Scientist: The target is the IIA component of a bacterial mannitol-specific phosphotransferase system. What site are we considering?

Colleague: A surface made mostly of helices and loops, mixing hydrophobic and charged side chains.

Scientist: The target sequence is: MTIFNAGNINLTTDANSVKDAIITVGKLLSDNGYVDVGYIDAMLKREGVISTYVGNGVAVPHGIAGSDGLIFKSGISLIRLPHGIKWSDDDEARIIIGIAGKDGTHMDILGKIAMVCSDEDNVEKLLNAESAEEIVKIFEEYEE

The starting antibody Fv, numbered sequentially along each chain, is: VH: QVQLQESGPGLVKPSQTLSLTCSFSGFSLSDSGYGFGWIRQPSGKGLEWLAYIDFDDFTFYNPSLKSRLTISKDTSKNQVSLKITSVTAADTAVYFCARADGPAFKYWGQGTLVTVSS VL: DIQMTQSTSSLSASVGDRVTITCRASQRISNRLAWYQQKPGKAVKLLIYYASRLESGVPSRFSGSGSGTDYTLTISSLQQEDFATYFCQQSLFFISTFGQGTKLEIK

Here is the predicted structure of the unmutated complex.
Amino acid sequence: MTIFNAGNINLTTDANSVKDAIITVGKLLSDNGYVDVGYIDAMLKREGVISTYVGNGVAVPHGIAGSDGLIFKSGISLIRLPHGIKWSDDDEARIIIGIAGKDGTHMDILGKIAMVCSDEDNVEKLLNAESAEEIVKIFEEYEE
Amino acid sequence: QVQLQESGPGLVKPSQTLSLTCSFSGFSLSDSGYGFGWIRQPSGKGLEWLAYIDFDDFTFYNPSLKSRLTISKDTSKNQVSLKITSVTAADTAVYFCARADGPAFKYWGQGTLVTVSS
Amino acid sequence: DIQMTQSTSSLSASVGDRVTITCRASQRISNRLAWYQQKPGKAVKLLIYYASRLESGVPSRFSGSGSGTDYTLTISSLQQEDFATYFCQQSLFFISTFGQGTKLEIK
């Protein structure tokens, strides 16, 4: 599966809030042809229902139910924040992964992310990666 | 008031597929913000999480059982279902469904016993 | 898989005692930790979520603490109705594991 694309990864961006981080990963998806720009608002709405912070410094923003029509093709975007941001009172996020899943493939995408990112050693590798291609390689190594 | 009720076959033969249904009252699956899980408990043993479906229909499975499990949601019937293929005696347990209002299971059903026996 | 270990399977105590039940994760779980109470014939009851947040309607004698891999449920003054089995649960990345349970019995 080639849903992990280096062009969707930005390791040098900064964001000052949850909203800014979600807009940034959503814009990566929109600008690279994965989603309509309206998907960004769907992602913000989804975060407002239940937070998409999942642990280990990782959040996985995605669109609210009923937003599938705004997705052109499946993929992820990823940003790494140099200082982290407060996602909630007790949680800081440094890795933000935007998810677009078309025709039910989003279950596979999130499962892959969960396998990689629930392991603290893999998150450390993501935080220390020197290039977007290295990030892609980390996720692709779990595609067996 | 929120209530969940499991429904299952009671008895299943080895190698068959076990089908379970969770029915709800006091809320609708079309209401936003709820996830649903299945948990089982063999007699005299602890709780084992099986599957979770969030309100966005993402599904998550116990990794050791993943190939045998399917969780699904039917909004029109106001039901969540679980299928377990190729059952053995090790699948004999009380099966619970539960609703999550966030990170944890707030409302649980009373459980339904399923016995796998020839 | 993240394993959750409740090293004590059974604990005896008297009404009025301060009781602690521990739970250890095989890796850090970002405070994605809940505590549940199970009694025969009753629905399982959520007590604590996010390691330390008390669920609505749960008596204030219950508290949760811990971080990283080590988590504790405390009952500050044990009541007759608190004799039950207690389970911890981690839910990191929506993939859950329960501890084995700790049965709290009358001394």

Colleague: All structures and binding effects here are computed estimates, untested by experiment. The starting antibody has no reliable placement on the target. Each variant is built from, and compared with, the incumbent, the best design so far.

Scientist: What does light L92K do in CDR-L3?

Colleague: Predicted binding is reduced. A positive charge replaces a hydrophobic side chain, but neither design docks convincingly, so contacts cannot explain it. The start remains the incumbent.

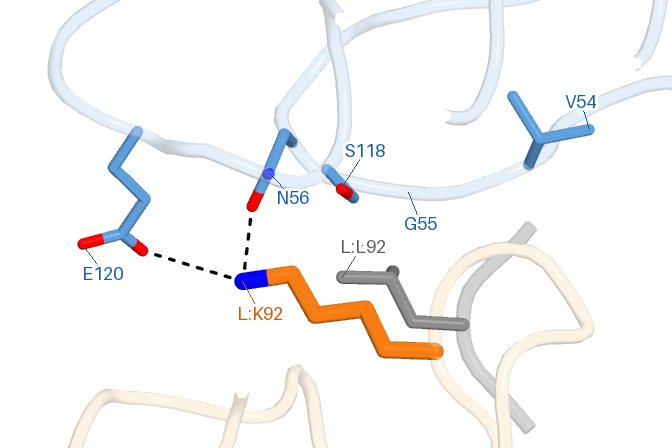
Light L92K near target G55, N56 and S118, with the old side chain gray, the new one orange and target residues blue. Dashes in these pictures mark polar contacts in a single prediction; some don't hold up in repeat predictions, and the text doesn't count them.

Scientist: And heavy D56E/light F93L, in CDR-H2 and CDR-L3?

Colleague: Predicted binding is greatly improved, making this the incumbent. A defined complex appears, with heavy E56 forming a salt bridge to target R46 and a hydrogen bond to target H62. Light L93 nestles against target V54, G55, A114, C117 and S118. Glutamate's longer reach and leucine's smaller bulk could each help, but this variant cannot separate them.

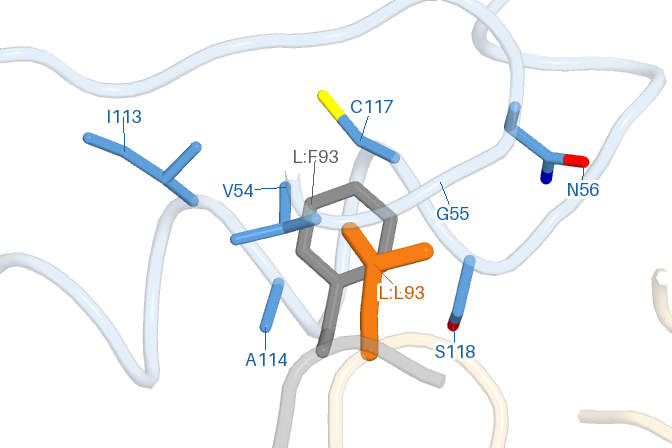
Light F93L near target V54, A114 and C117.

Scientist: What about heavy F60I in CDR-H2?

Colleague: This is expected to be a stronger binder and becomes the incumbent. The phenylalanine lies against target L110, G111 and A114, whereas isoleucine meets target M115. Heavy F55 gains target V49 and light F94 gains target V54, although heavy T59 loses its backbone hydrogen bond to target M107. The smaller side chain may let the interface resettle.

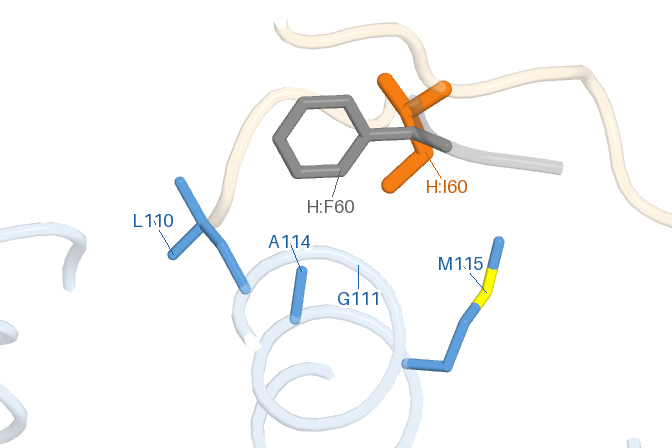
Heavy F60I near target L110, G111, A114 and M115.

Scientist: How does light S30L fare in CDR-L1?

Colleague: Predicted binding is sharply reduced, so serine stays. It hydrogen-bonds to the backbone of target N56, while the variant has no dependable placement. Leucine may be too bulky beside this target loop.

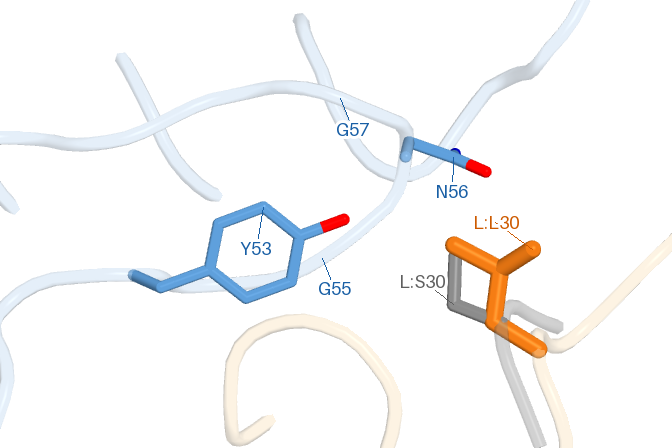
Light S30L near target Y53 and N56.

Scientist: What happens with heavy E56D/light L92Q?

Colleague: It is expected to be a much weaker binder, and neither mutation is kept. In the incumbent, heavy E56 reaches target R46 and H62, and light L92 rests against target G55, N56 and S118. Shortening the acid while making the leucine polar leaves the docking uncertain, and either could be responsible.

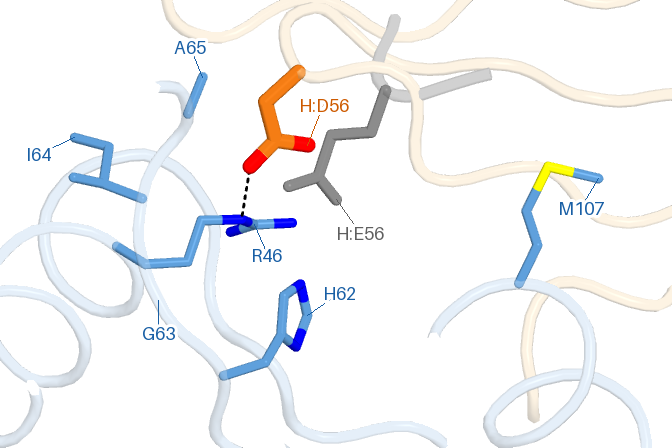
Heavy E56D near target R46, H62 and M107.

Scientist: And heavy E56D/light L92N?

Colleague: Predicted binding is again greatly reduced, and the incumbent stands. The shorter amide also yields no trustworthy complex. Suspicion falls on the shared aspartate, which may reach target R46 poorly, but both variants also put an amide at light 92.

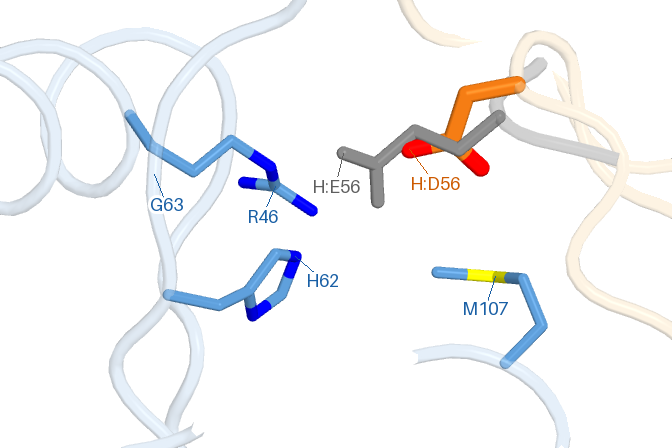
Heavy E56D laid onto the earlier design's pose, near target R46 and H62.

Scientist: What about light L92T alone?

Colleague: Predicted binding is improved, giving a new incumbent. Threonine keeps contact with target N56 but gives up G55 and S118. Meanwhile heavy F55 gains target R46, light F94 gains target L110, and light R32 loses target Y53. A compact residue here may help other side chains seat themselves.

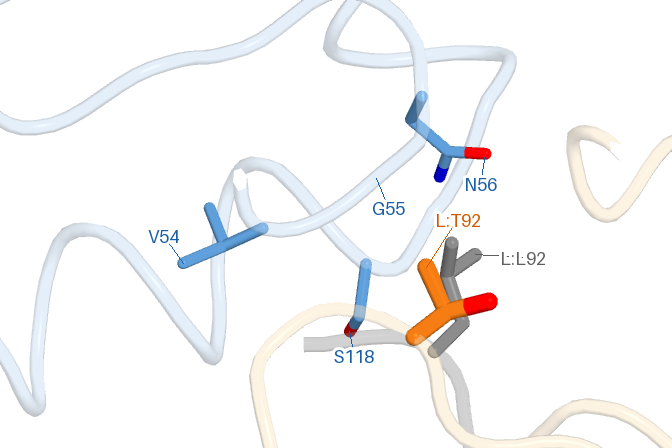
Light L92T near target G55, N56 and S118.

Scientist: How about heavy E56P/light R53Q, which also involves CDR-L2?

Colleague: A far weaker binder is expected, so both are dropped. The mutations remove the charges that pair heavy E56 with target R46 and light R53 with target D90, and no clear binding mode remains. Proline may also distort CDR-H2, but the causes cannot be separated.

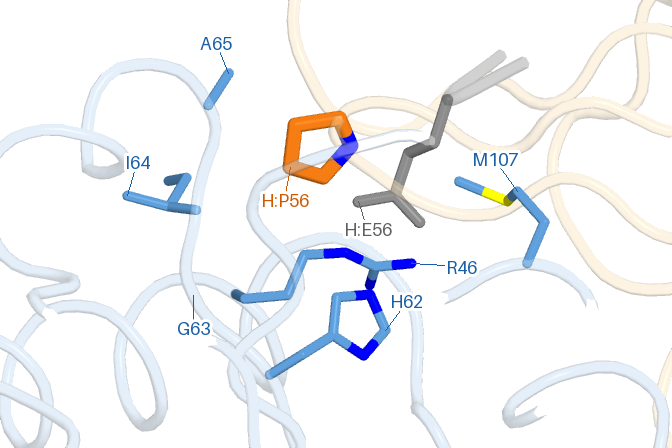
Heavy E56P near target R46 and H62.

Scientist: What does heavy D57I do in CDR-H2?

Colleague: Predicted binding is greatly reduced, and aspartate stays. It only grazes target M107, so direct contacts do not explain why the variant cannot be placed reliably. Perhaps it supports the loop's shape.

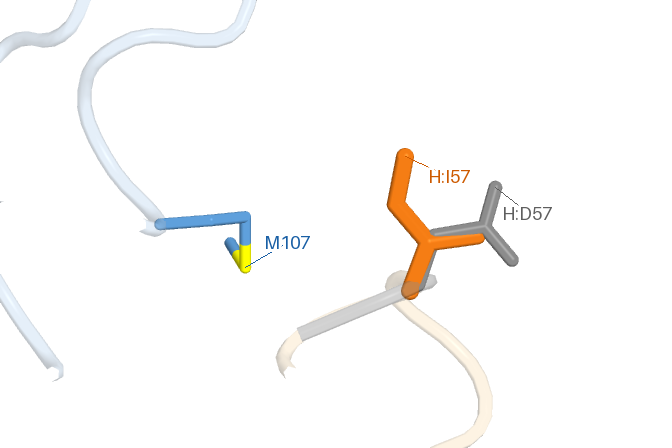
Heavy D57I near target M107.

Scientist: And heavy I60V/light L93P?

Colleague: This is expected to be a much weaker binder, leaving the incumbent in place. Heavy I60 by now only brushes target A114 and M115, whereas light L93 packs extensively and shares a backbone hydrogen bond with target V54. The variant's docking is unresolved. Proline, rigid and lacking an amide hydrogen, could disrupt that pairing, though valine may contribute.

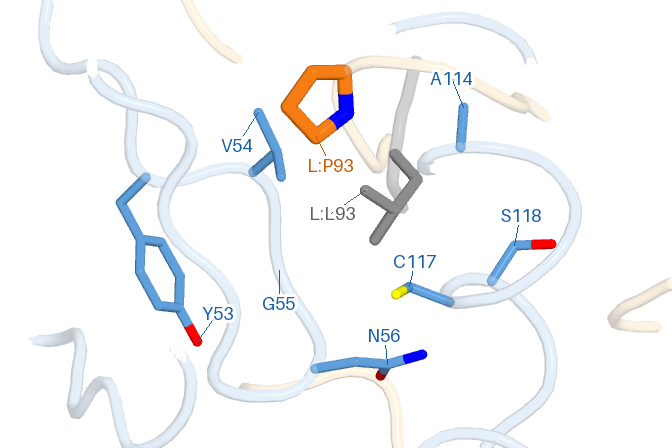
Light L93P laid onto the earlier design's pose, near target V54, A114 and C117.

Scientist: What comes of heavy F58W/light L93V?

Colleague: Predicted binding is reduced, and neither carries forward. In CDR-H2, heavy F58 covers target M107, L110 and G111; tryptophan keeps L110 but shifts toward target V60, H62 and I99. Light V93 preserves the backbone bond but trades target G55 and A114 for I113. Either change in shape could worsen the fit.

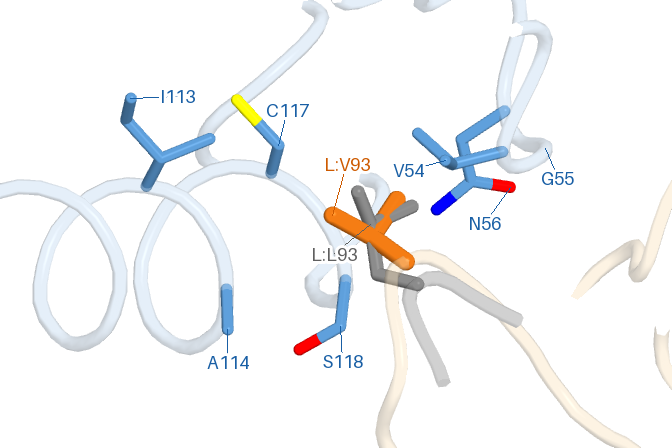
Light L93V near target V54, I113 and C117.

Scientist: What if light L93F restores the starting residue?

Colleague: Predicted binding is greatly reduced, so leucine stays, with its value now isolated. Phenylalanine retains the same partners and adds target V58, but light T92 loses target N56 and light F94 loses target L110. The ring may fit at its neighbors' expense.

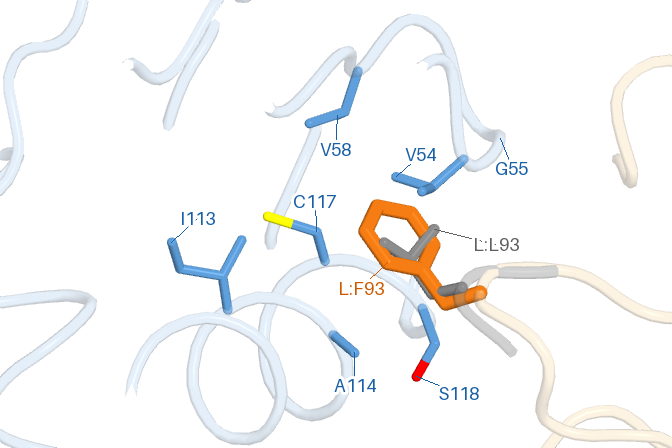
Light L93F near target V54, V58 and C117.

Scientist: How does heavy F55L fare in CDR-H2?

Colleague: A much weaker binder is expected, and phenylalanine is retained. Its ring spreads across target R46, V49 and I50, while the leucine variant finds no convincing position. That patch probably suits a broad aromatic face.

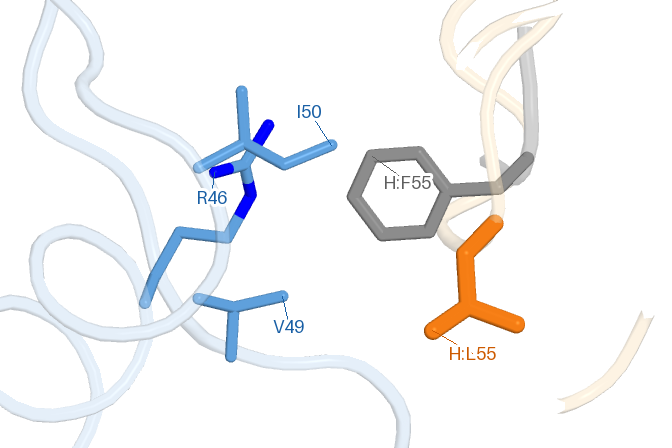
Heavy F55L near target R46, V49 and I50.

Scientist: What about heavy G33V/E56Q, in CDR-H1 and CDR-H2?

Colleague: Predicted binding is sharply reduced, and the incumbent holds. Valine presses against target V49 and I50, which glycine only skims, but heavy F55 loses target I50. Glutamine replaces the salt bridge to target R46 with a hydrogen bond and exchanges target H62 for the G63 backbone. Heavy K66 also loses its salt bridge to target E144. Lost charge, crowding or both may be responsible.

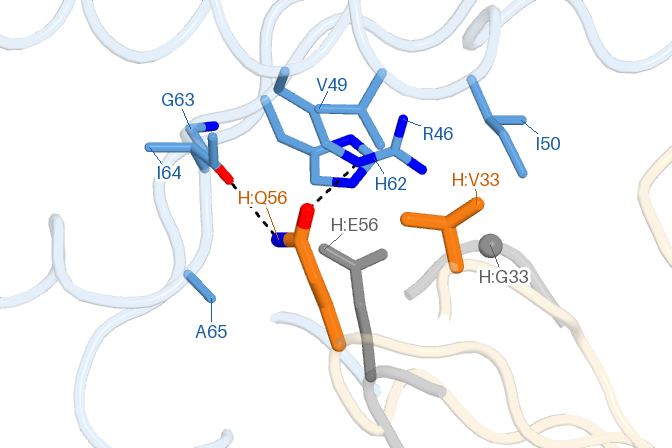
Heavy G33V/E56Q near target R46, V49, I50 and H62.

Scientist: And heavy S32L/light S30G, in CDR-H1 and CDR-L1?

Colleague: Predicted binding is improved, and this becomes the incumbent. Heavy L32 turns a glancing touch on target V49 into hydrophobic packing. Light S30 is by now only marginally in contact, and glycine has no lasting partner. However, light N31 gains a hydrogen bond to target D91, and light R32 rests on target Y53 and bonds to its backbone. Glycine may free the loop, but neither mutation can take sole credit.

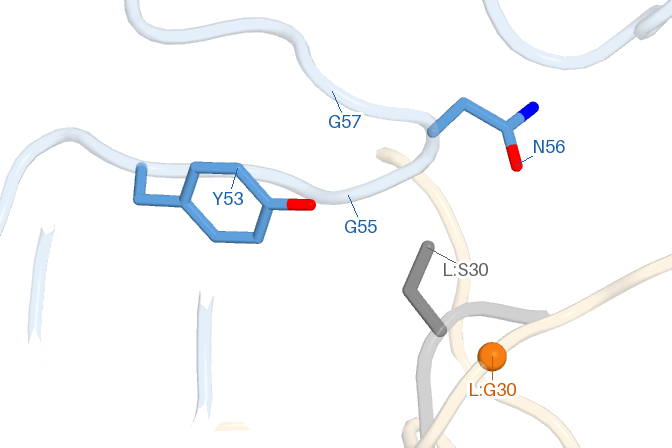
Light S30G near target Y53 and N56.

Scientist: Which design is best overall?

Colleague: That incumbent, with heavy S32L/D56E/F60I and light S30G/L92T/F93L. It has a confidently modeled interface and is expected to be a far stronger binder than the start.

Its sequence is: VH: QVQLQESGPGLVKPSQTLSLTCSFSGFSLSDLGYGFGWIRQPSGKGLEWLAYIDFEDFTIYNPSLKSRLTISKDTSKNQVSLKITSVTAADTAVYFCARADGPAFKYWGQGTLVTVSS VL: DIQMTQSTSSLSASVGDRVTITCRASQRIGNRLAWYQQKPGKAVKLLIYYASRLESGVPSRFSGSGSGTDYTLTISSLQQEDFATYFCQQSTLFISTFGQGTKLEIK

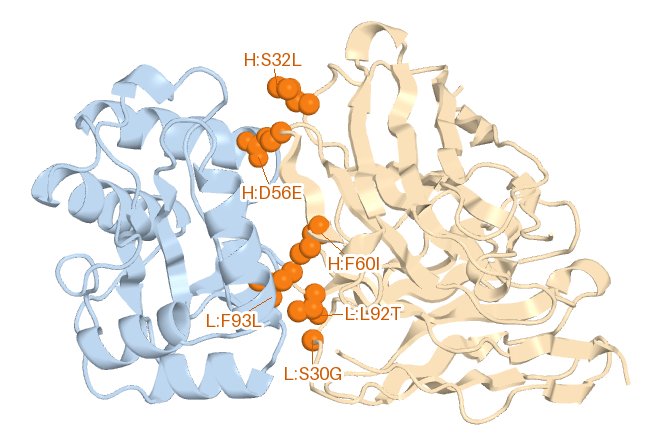
The final complex, with the target pale blue, the binder pale orange and side chains that differ from the start as orange spheres.

Scientist: So what does this target want from a binder?

Colleague: The predictions favor glutamate at heavy 56, reaching target R46 and H62, flanked by phenylalanines at heavy 55 and 58 against the target's helices. They also favor a medium-sized aliphatic residue, leucine, at light 93, with its backbone paired to target V54 and light F94 alongside. Around these, light R28, light R53 and heavy K66 complement the target's acidic residues.

Compact residues at light 92 and heavy 60 are preferred, as are, less certainly, glycine at light 30 and leucine at heavy 32. The predictions discourage extra bulk at light 30 or 93, losing the ring at heavy 55, and isoleucine at heavy 57. On the evidence of paired mutations only, they also discourage proline at light 93 and shortening or neutralizing heavy E56.